# An antibody fragment at the surface of a thioredoxin family protein

The starting design was an antibody Fv that set both its variable domains against a thioredoxin family protein from Bacillota.

Target: MSFFSFGKKKNTETEQEANTPAANAGHAIASVKILGSGCASCNQLEKATKEALQERGLSVEIEHVRDFADISAYGVMSTPALVVNETVLSFGKVLKKKDVLALLETFAGTAGQ

Starting design: VH: EVQLQESGPSLVKPSQTLSLTCSVTGDSIDDLNVSWIRKFPGNKLEYMGYILYPGRKGYHPSLKSRISITRDTSKNQHYLQLSSVTTEDTATYYCANADSMYWGEGTLVTVSA VL: DIVLTQSPATLSVTPGDSVSLSCRASQSESVGVHWYQQKSHESPRLLIKYNEDRLSGIPSRFSGSGSGTDFTLSINSVETEDFGMYFCQQGMGEGYTFGGGTKLEIK

A model of the two together, with the target as the first chain:
Amino acid sequence: MSFFSFGKKKNTETEQEANTPAANAGHAIASVKILGSGCASCNQLEKATKEALQERGLSVEIEHVRDFADISAYGVMSTPALVVNETVLSFGKVLKKKDVLALLETFAGTAGQ
Amino acid sequence: EVQLQESGPSLVKPSQTLSLTCSVTGDSIDDLNVSWIRKFPGNKLEYMGYILYPGRKGYHPSLKSRISITRDTSKNQHYLQLSSVTTEDTATYYCANADSMYWGEGTLVTVSA
Amino acid sequence: DIVLTQSPATLSVTPGDSVSLSCRASQSESVGVHWYQQKSHESPRLLIKYNEDRLSGIPSRFSGSGSGTDFTLSINSVETEDFGMYFCQQGMGEGYTFGGGTKLEIK
Repeated sequence: MSFFSFGKKKNTETEQEANTPAANAGHAIASVKILGSGCASCNQLEKATKEALQERGLSVEIEHVRDFADISAYGVMSTPALVVNETVLSFGKVLKKKDVLALLETFAGTAGQ
Repeated sequence: EVQLQESGPSLVKPSQTLSLTCSVTGDSIDDLNVSWIRKFPGNKLEYMGYILYPGRKGYHPSLKSRISITRDTSKNQHYLQLSSVTTEDTATYYCANADSMYWGEGTLVTVSA
Repeated sequence: DIVLTQSPATLSVTPGDSVSLSCRASQSESVGVHWYQQKSHESPRLLIKYNEDRLSGIPSRFSGSGSGTDFTLSINSVETEDFGMYFCQQGMGEGYTFGGGTKLEIK
């Protein structure tokens, strides 16, 4: 069996090029990750982040990245870290829900229009 | 590729504010994540703090009352201010990219009456 | 606060020797560490992130290992350019702690 279905999938509709809103894609929250080895601090940040996402009405699932090699690929020097759309928003601190909300709001660009 | 260069006074009097500039050259706005580290006489390293895009900061707890890390994205410059210095703040000061791939050459600051 | 204790303080070796540098964290939780080299009159150089992830351009004779509170930097067949200071740094929590360093010097 071949794995080429991941490398050369051409089943995508070409008529959807207009629904790639680059500006909105840069600010829409599509992925949320918590980096950390599963320590108590990491779990606290995950909980605060889940609560913040729920308060914003977002259904994005949190991925908890625990493998040190994968964590290292993000270039942070301390965990836990909060990553949104592959951008590191915080590291080395356990944020409370309100702090996460503020970071998510700034990331989404509501202040900068 | 990113290059960093520290600049500022080499001599500061006790009780004054130490002010250093880190000038960053590179073509990625996402490389504006900067950390400050100092090396004391006797080869002891201290991580002082960081600033991440879009403005998240973290400071060493022992310095939190005296330190300010800021930046000017239009000039690609980051600033360290350390108030109320004493002779114990004599050190070589470095700025580094937050993923620690690129370091400045360091600048020796002597605090002396 | 986490304390990182590096041992030995000084390690005297002949080029070609294989050596291990120890870093021990004071807390019982698993702490990832980073390893730095600093030669005389140079800035620190990051070698290894999170115990084992060797950075691009770092020779393969450098490797890291460890878990829990005990971490090791190994240099297989020391070369003359390897002499200098080695520091570990905490990779969890506030993340501000460096170890006191190990000086690797020629015998």

Numbering runs sequentially along each chain, not by an antibody convention. All structures and binding effects here were computed, not measured in a laboratory.

The light chain gripped the target from Phe68 to Thr79: light-chain Tyr50 lay across this stretch, His34, Leu46 and Lys49 surrounded the target's Met77, and Gly91 and Gly93 hydrogen-bonded to its Thr79. Heavy-chain Tyr50 and Leu52 met the target's Phe91. This design was the first lead.

## The binding loops of both chains

The first mutant carried tryptophan in place of heavy-chain Ser100, isoleucine in place of light-chain Tyr50 and leucine in place of light-chain Gly93. The serine had grazed the target's Met77, the tyrosine had hydrogen-bonded to its Val76 and Ser78 backbone, and the glycine to its Ser78 and Thr79. For this binder, the swaps were predicted to hinder binding severely. No reliable pose emerged, and no single swap could be blamed.

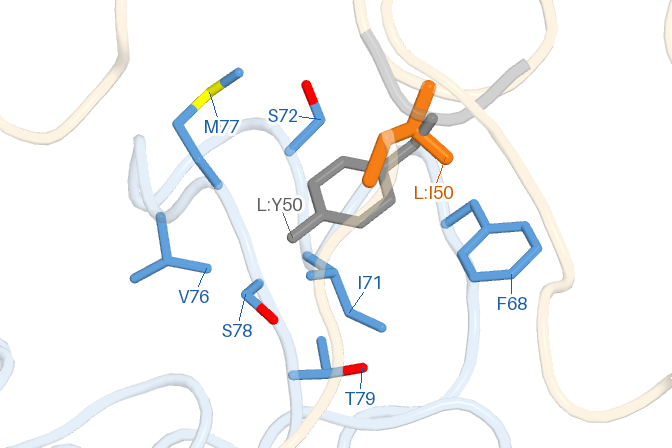
Isoleucine (new, orange) in place of light-chain Tyr50 (old, gray), laid onto the earlier pose near target Phe68, Ile71 and Ser72 (blue). Dashes in these pictures mark polar contacts in a single prediction; a bond that most other predictions lack is treated as absent in the text.

Next came aspartate in place of heavy-chain Leu32, which had no steady target contact. As long as it was included, the binder was expected to outbind the current lead. Asp32 formed a salt bridge with the target's Lys8, probably putting an idle position to work, and heavy-chain Arg56 gained a hydrogen bond to the target's Val88 backbone. This mutant became the lead.

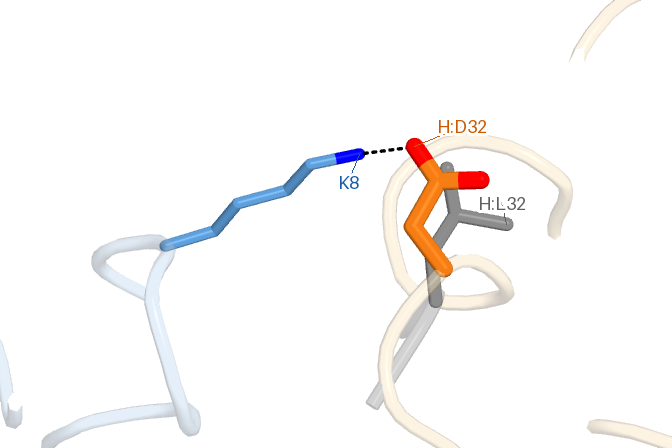
Aspartate in place of heavy-chain Leu32 near target Lys8, with the old binder laid onto the new pose.

Another mutant combined proline in place of heavy-chain Leu52, tyrosine in place of light-chain Gly91 and glutamate in place of light-chain Tyr96. Leu52 had touched the target's Phe6, Val88 and Phe91, Gly91 had bonded to its Thr79, and Tyr96 had met its Ser78, Phe91 and Gly92. Following these swaps, the modelled complex was far less stable. Its pose was uncertain, and either lost nonpolar contact or crowding could have been responsible. The lead stood.

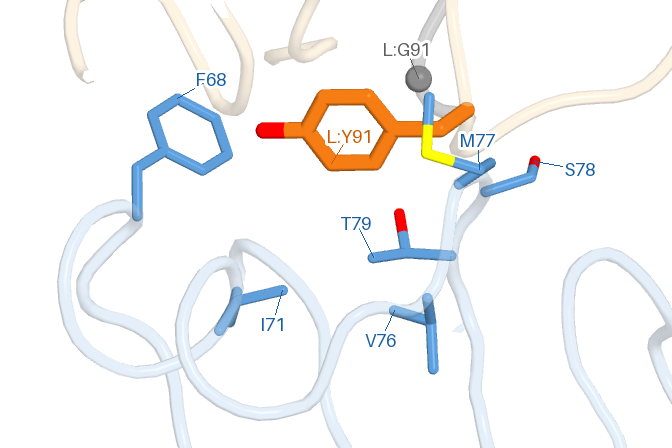
Tyrosine in place of light-chain Gly91, laid onto the earlier pose near target Met77, Ser78 and Thr79.

## The third heavy-chain loop

Leucine was tried in place of heavy-chain Asp99, which rested against the target's Phe6 and Gly75. Versus the current lead, this mutant was predicted to be the weaker binder. Leu99 kept only the Gly75 contact. The pose shifted, and heavy-chain Arg56 lost its backbone bonds to the target's Val88 and Leu89 and approached the like-charged Lys93, which may explain the cost.

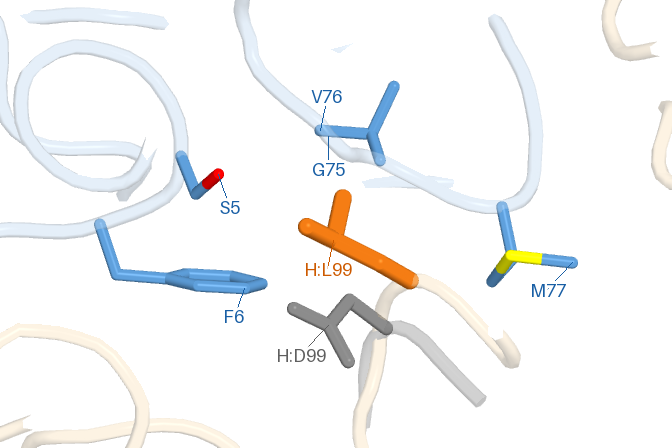
Leucine in place of heavy-chain Asp99, near target Phe6 and Gly75.

Tyrosine then went in place of heavy-chain Ser100, which in the lead touched the target's Met77. If the binder took it on, its predicted engagement was impaired. The ring also met Met77, and light-chain Lys49 gained contact there, but light-chain Tyr96 lost its hold on the target's Phe91, perhaps the greater loss.

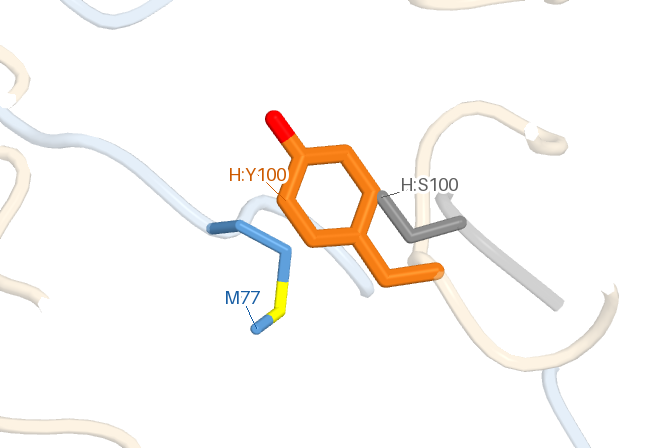
Tyrosine in place of heavy-chain Ser100, beside target Met77.

## Tyrosines and aspartates across the interface

Valine in place of light-chain Tyr50 was examined next. The tyrosine covered the target's Phe68, Ile71, Ser72 and Thr79 and hydrogen-bonded to its Val76 backbone. Computed binding was greatly diminished, with no dependable pose. Valine presumably lacked both the reach and the hydroxyl to fill that role.

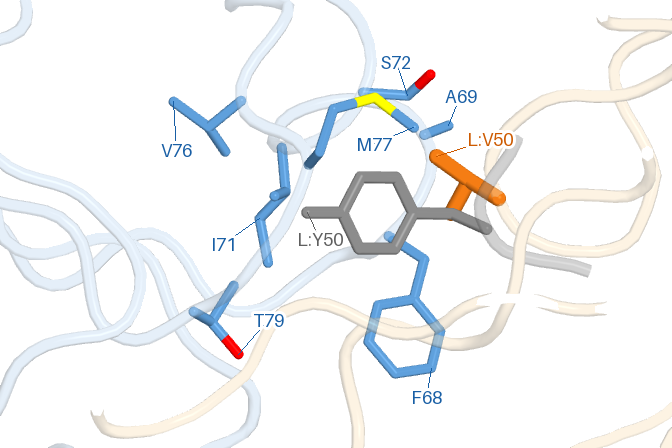
Valine in place of light-chain Tyr50, laid onto the earlier pose near target Phe68, Ile71 and Val76.

Lysine was put in place of heavy-chain Tyr50, which leaned on the target's Phe91 and bonded to its backbone. For this binder, the swap was predicted to hinder binding badly. The pose was unresolved; a flexible, charged chain probably made a poor substitute for a ring against phenylalanine.

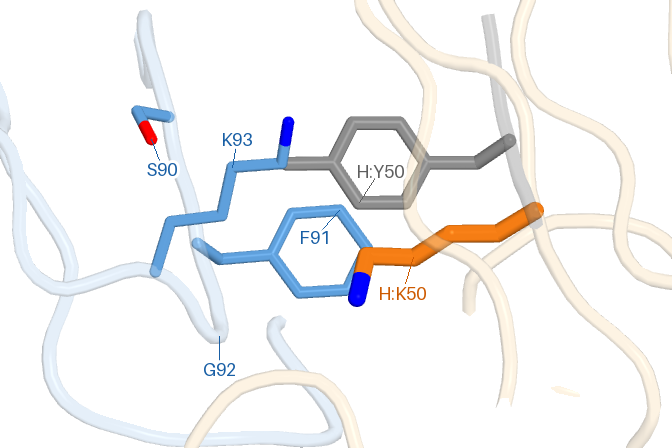
Lysine in place of heavy-chain Tyr50, near target Phe91 and Lys93.

Tyrosine followed in place of heavy-chain Asp99, the neighbour of the target's Phe6 and Gly75. With it included, the binder was expected to underperform the current lead. Tyr99 kept both contacts and added the target's Val76, so contacts alone did not explain the decline.

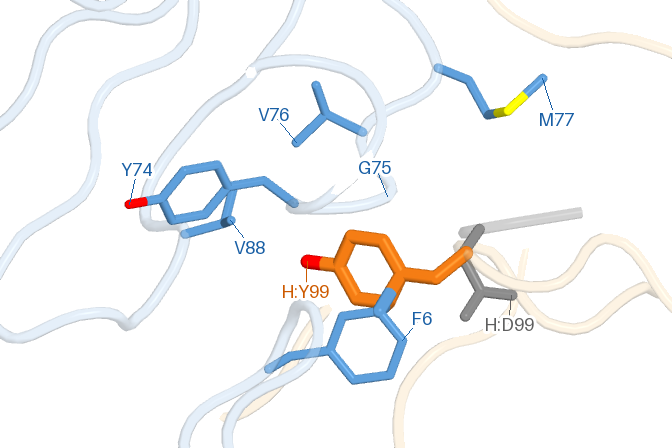
Tyrosine in place of heavy-chain Asp99, near target Phe6, Gly75 and Val76.

The next mutant had tryptophan in place of heavy-chain Asp30, which made no lasting target contact. Following this swap, the modelled complex was less stable. Trp30 found no partner either, but the pose moved and heavy-chain Ser100 left the target's Met77, suggesting an indirect effect.

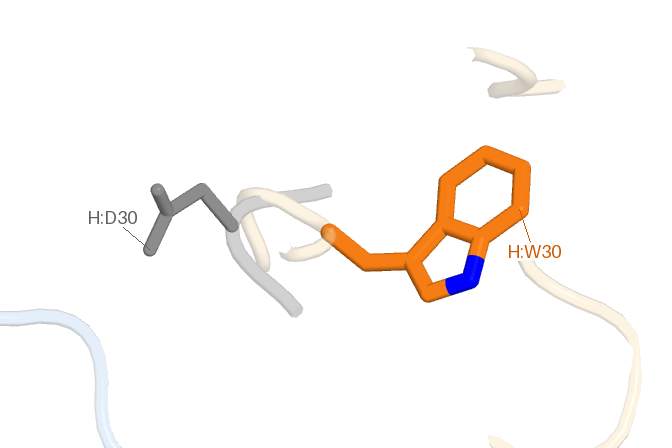
Tryptophan in place of heavy-chain Asp30, with the old binder laid onto the new pose and no target residue close enough to draw.

Histidine was tried in place of light-chain Tyr50, the ring spanning the target's Phe68, Ile71, Ser72 and Thr79. Versus the current lead, this was predicted to be a much weaker binder. No trustworthy pose was found. Aromatic character was apparently not enough: like valine, histidine is shorter than tyrosine and may have missed the target's Val76 backbone.

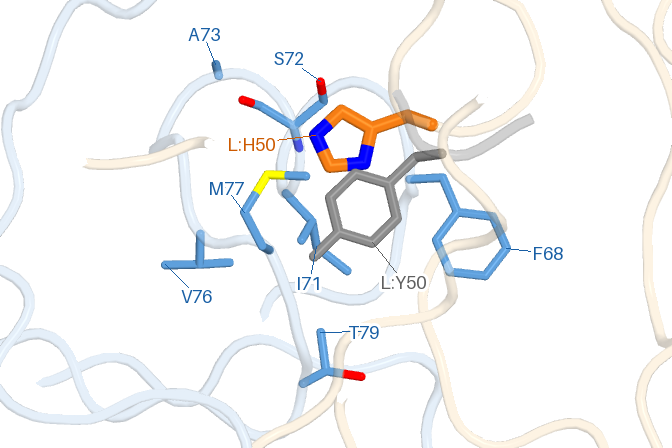
Histidine in place of light-chain Tyr50, laid onto the earlier pose near target Phe68, Ser72 and Val76.

Tryptophan then stood in place of heavy-chain Asp99, beside the target's Phe6 and Gly75. If the binder took it on, its predicted engagement was sharply impaired, and it had no settled pose. Together with leucine and tyrosine, this suggested a site suited to a small, polar or acidic side chain. The Asp32 mutant remained the lead.

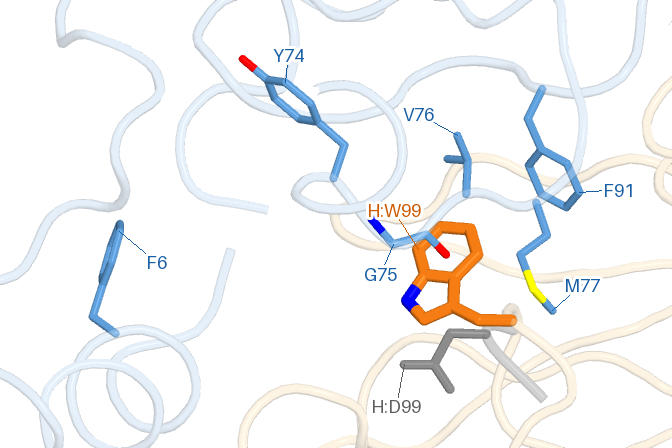
Tryptophan in place of heavy-chain Asp99, near target Phe6, Tyr74 and Gly75.

## The light-chain edge near the target's Phe68

Three swaps were examined together: tyrosine in place of heavy-chain Ser100, glycine in place of light-chain Val31 and glutamine in place of light-chain Asp53. The old residues had, respectively, touched the target's Met77, brushed its Phe68 and hydrogen-bonded to its Ser72. Computed binding was enhanced, and this mutant became the lead. Gln53 kept the Ser72 bond and reached the Phe68 backbone, Gly31 skimmed the target's Ser37, Phe68 and Thr79, and Tyr100 made no steady contact. Since Tyr100 alone had been unfavorable, the light-chain swaps probably mattered, though neither was isolated.

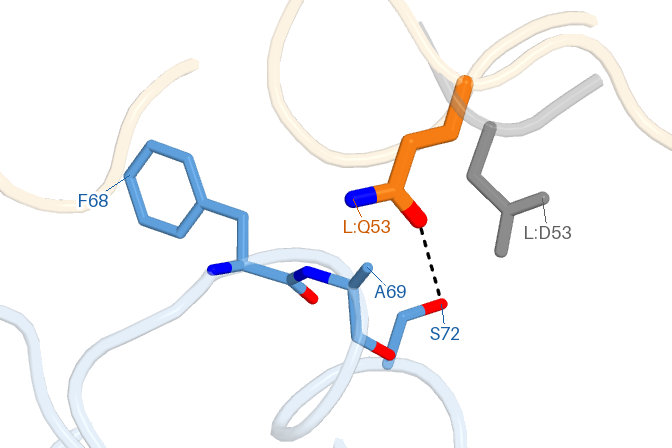
Glutamine in place of light-chain Asp53, near target Phe68, Ala69 and Ser72.

Glutamine next went in place of light-chain Gly31, which lay lightly against the target's Ser37, Phe68 and Thr79. For this binder, the swap was predicted to hinder binding greatly. Gln31 hydrogen-bonded to Ser37 and Thr79 and touched the target's Cys39, but the pose shifted and light-chain Gly91 lost a bond to Thr79. The longer side chain may have made its contacts by displacing better ones.

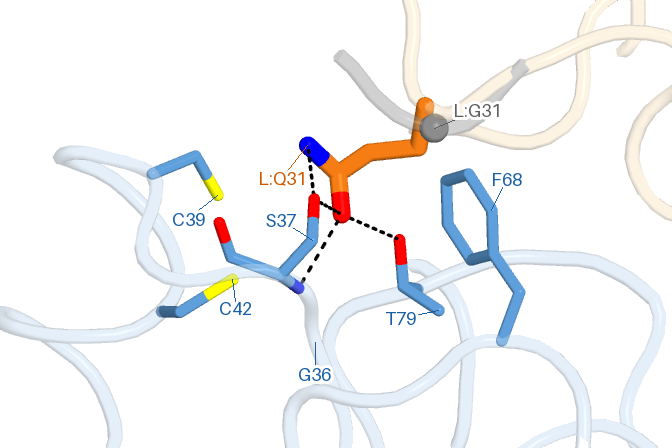
Glutamine in place of light-chain Gly31, near target Ser37, Cys39 and Thr79.

## The heavy-chain loops and their neighbours

Phenylalanine was tried in place of heavy-chain Pro54, which only grazed the target's Thr106. As long as it was included, the binder was expected to outbind the current lead. Phe54 settled against the target's Leu89, probably burying nonpolar surface that proline could not reach. This mutant became the lead.

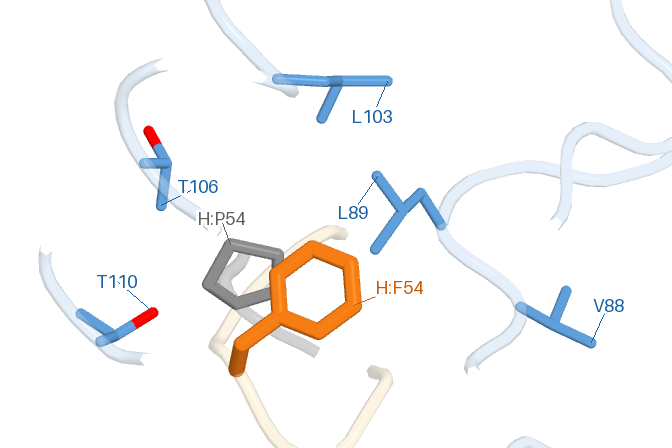
Phenylalanine in place of heavy-chain Pro54, near target Leu89, Leu103 and Thr106.

Another mutant had heavy-chain leucines in place of Tyr53 and Asp99, and proline in place of heavy-chain Met101. Tyr53 had touched the target's Lys8 and Thr87, Asp99 its Phe6 and Gly75, and Met101 nothing consistently. Following these swaps, the modelled complex was less stable. In a shifted pose, Leu53 and Pro101 had no steady partners, while Leu99 met the target's Val88 and Phe91. Heavy-chain Phe54 gained contacts, but heavy-chain Asn33, Leu52 and Ala98 lost the target's Phe6, plausibly a poor trade.

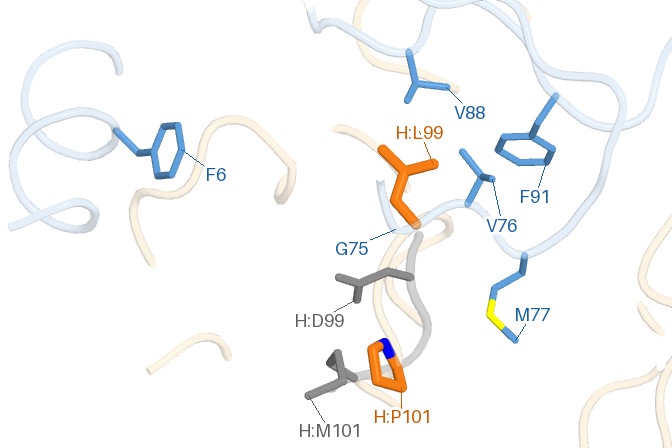
Leucine and proline in place of heavy-chain Asp99 and Met101, near target Phe6, Val88 and Phe91.

Leucine in place of heavy-chain Asp99 was also combined with methionine in place of light-chain His34 and aspartate in place of light-chain Gly93. Asp99 had touched the target's Phe6 and Gly75, His34 had bonded to its Met77 backbone, and Gly93 to its Ser78 and Thr79. Versus the current lead, this mutant was predicted to bind more weakly. Asp93 gained a salt bridge with the target's Lys93, Met34 still touched Met77, and Leu99 reached the target's Val88 and Phe91. However, the old hydrogen bonds vanished and the pose shifted away from Phe6, losses that likely outweighed the gains.

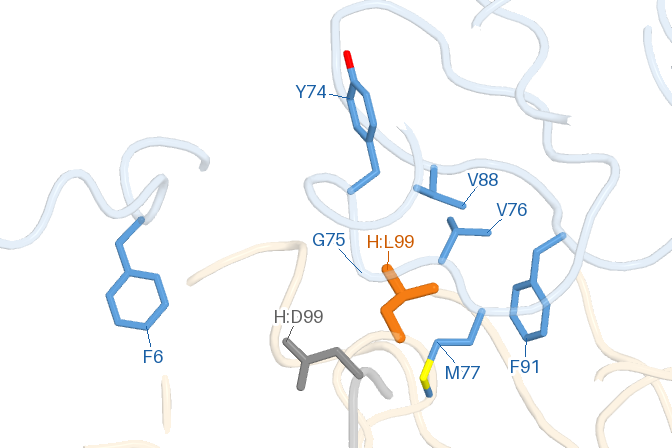
Leucine in place of heavy-chain Asp99, near target Gly75, Val88 and Phe91.

## The whole interface

The Phe54 mutant was the best design overall, with a confidently modelled interface and far better predicted binding than the start. It carried heavy-chain Asp32, Phe54 and Tyr100 and light-chain Gly31 and Gln53. In its model, Tyr100 touched the target's Met77, while the Asp32 salt bridge was no longer evident.

Final design: VH: EVQLQESGPSLVKPSQTLSLTCSVTGDSIDDDNVSWIRKFPGNKLEYMGYILYFGRKGYHPSLKSRISITRDTSKNQHYLQLSSVTTEDTATYYCANADYMYWGEGTLVTVSA VL: DIVLTQSPATLSVTPGDSVSLSCRASQSESGGVHWYQQKSHESPRLLIKYNEQRLSGIPSRFSGSGSGTDFTLSINSVETEDFGMYFCQQGMGEGYTFGGGTKLEIK

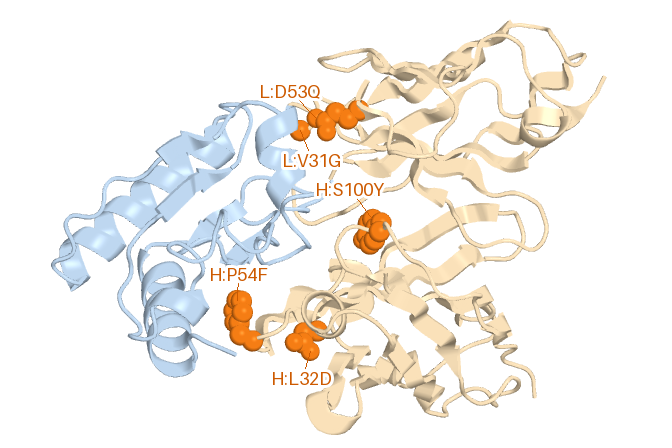
The final complex, with the target pale blue, the binder pale orange and side chains that differ from the start as orange spheres.

The predictions favored tyrosine at position 50 of both chains, each pairing ring contact with a backbone hydrogen bond: the light-chain one around the target's Phe68 to Val76, the heavy-chain one at its Phe91. They also favored an aromatic ring at heavy-chain 54 beside the target's Leu89, and aspartate at heavy-chain 32 and 99. Glycine suited light-chain 31, and glutamine at light-chain 53 appeared compatible with the target's Phe68 and Ser72.

Light-chain His34, Gly91 and Gly93 seemed worth keeping for their hydrogen bonds to the target's Met77 to Thr79, although they were changed only in combinations. The predictions disfavored replacing either Tyr50, adding bulk at heavy-chain 30 or 99 or light-chain 31, and gaining contacts at the expense of the hold on the target's Phe6, Thr79 or Phe91.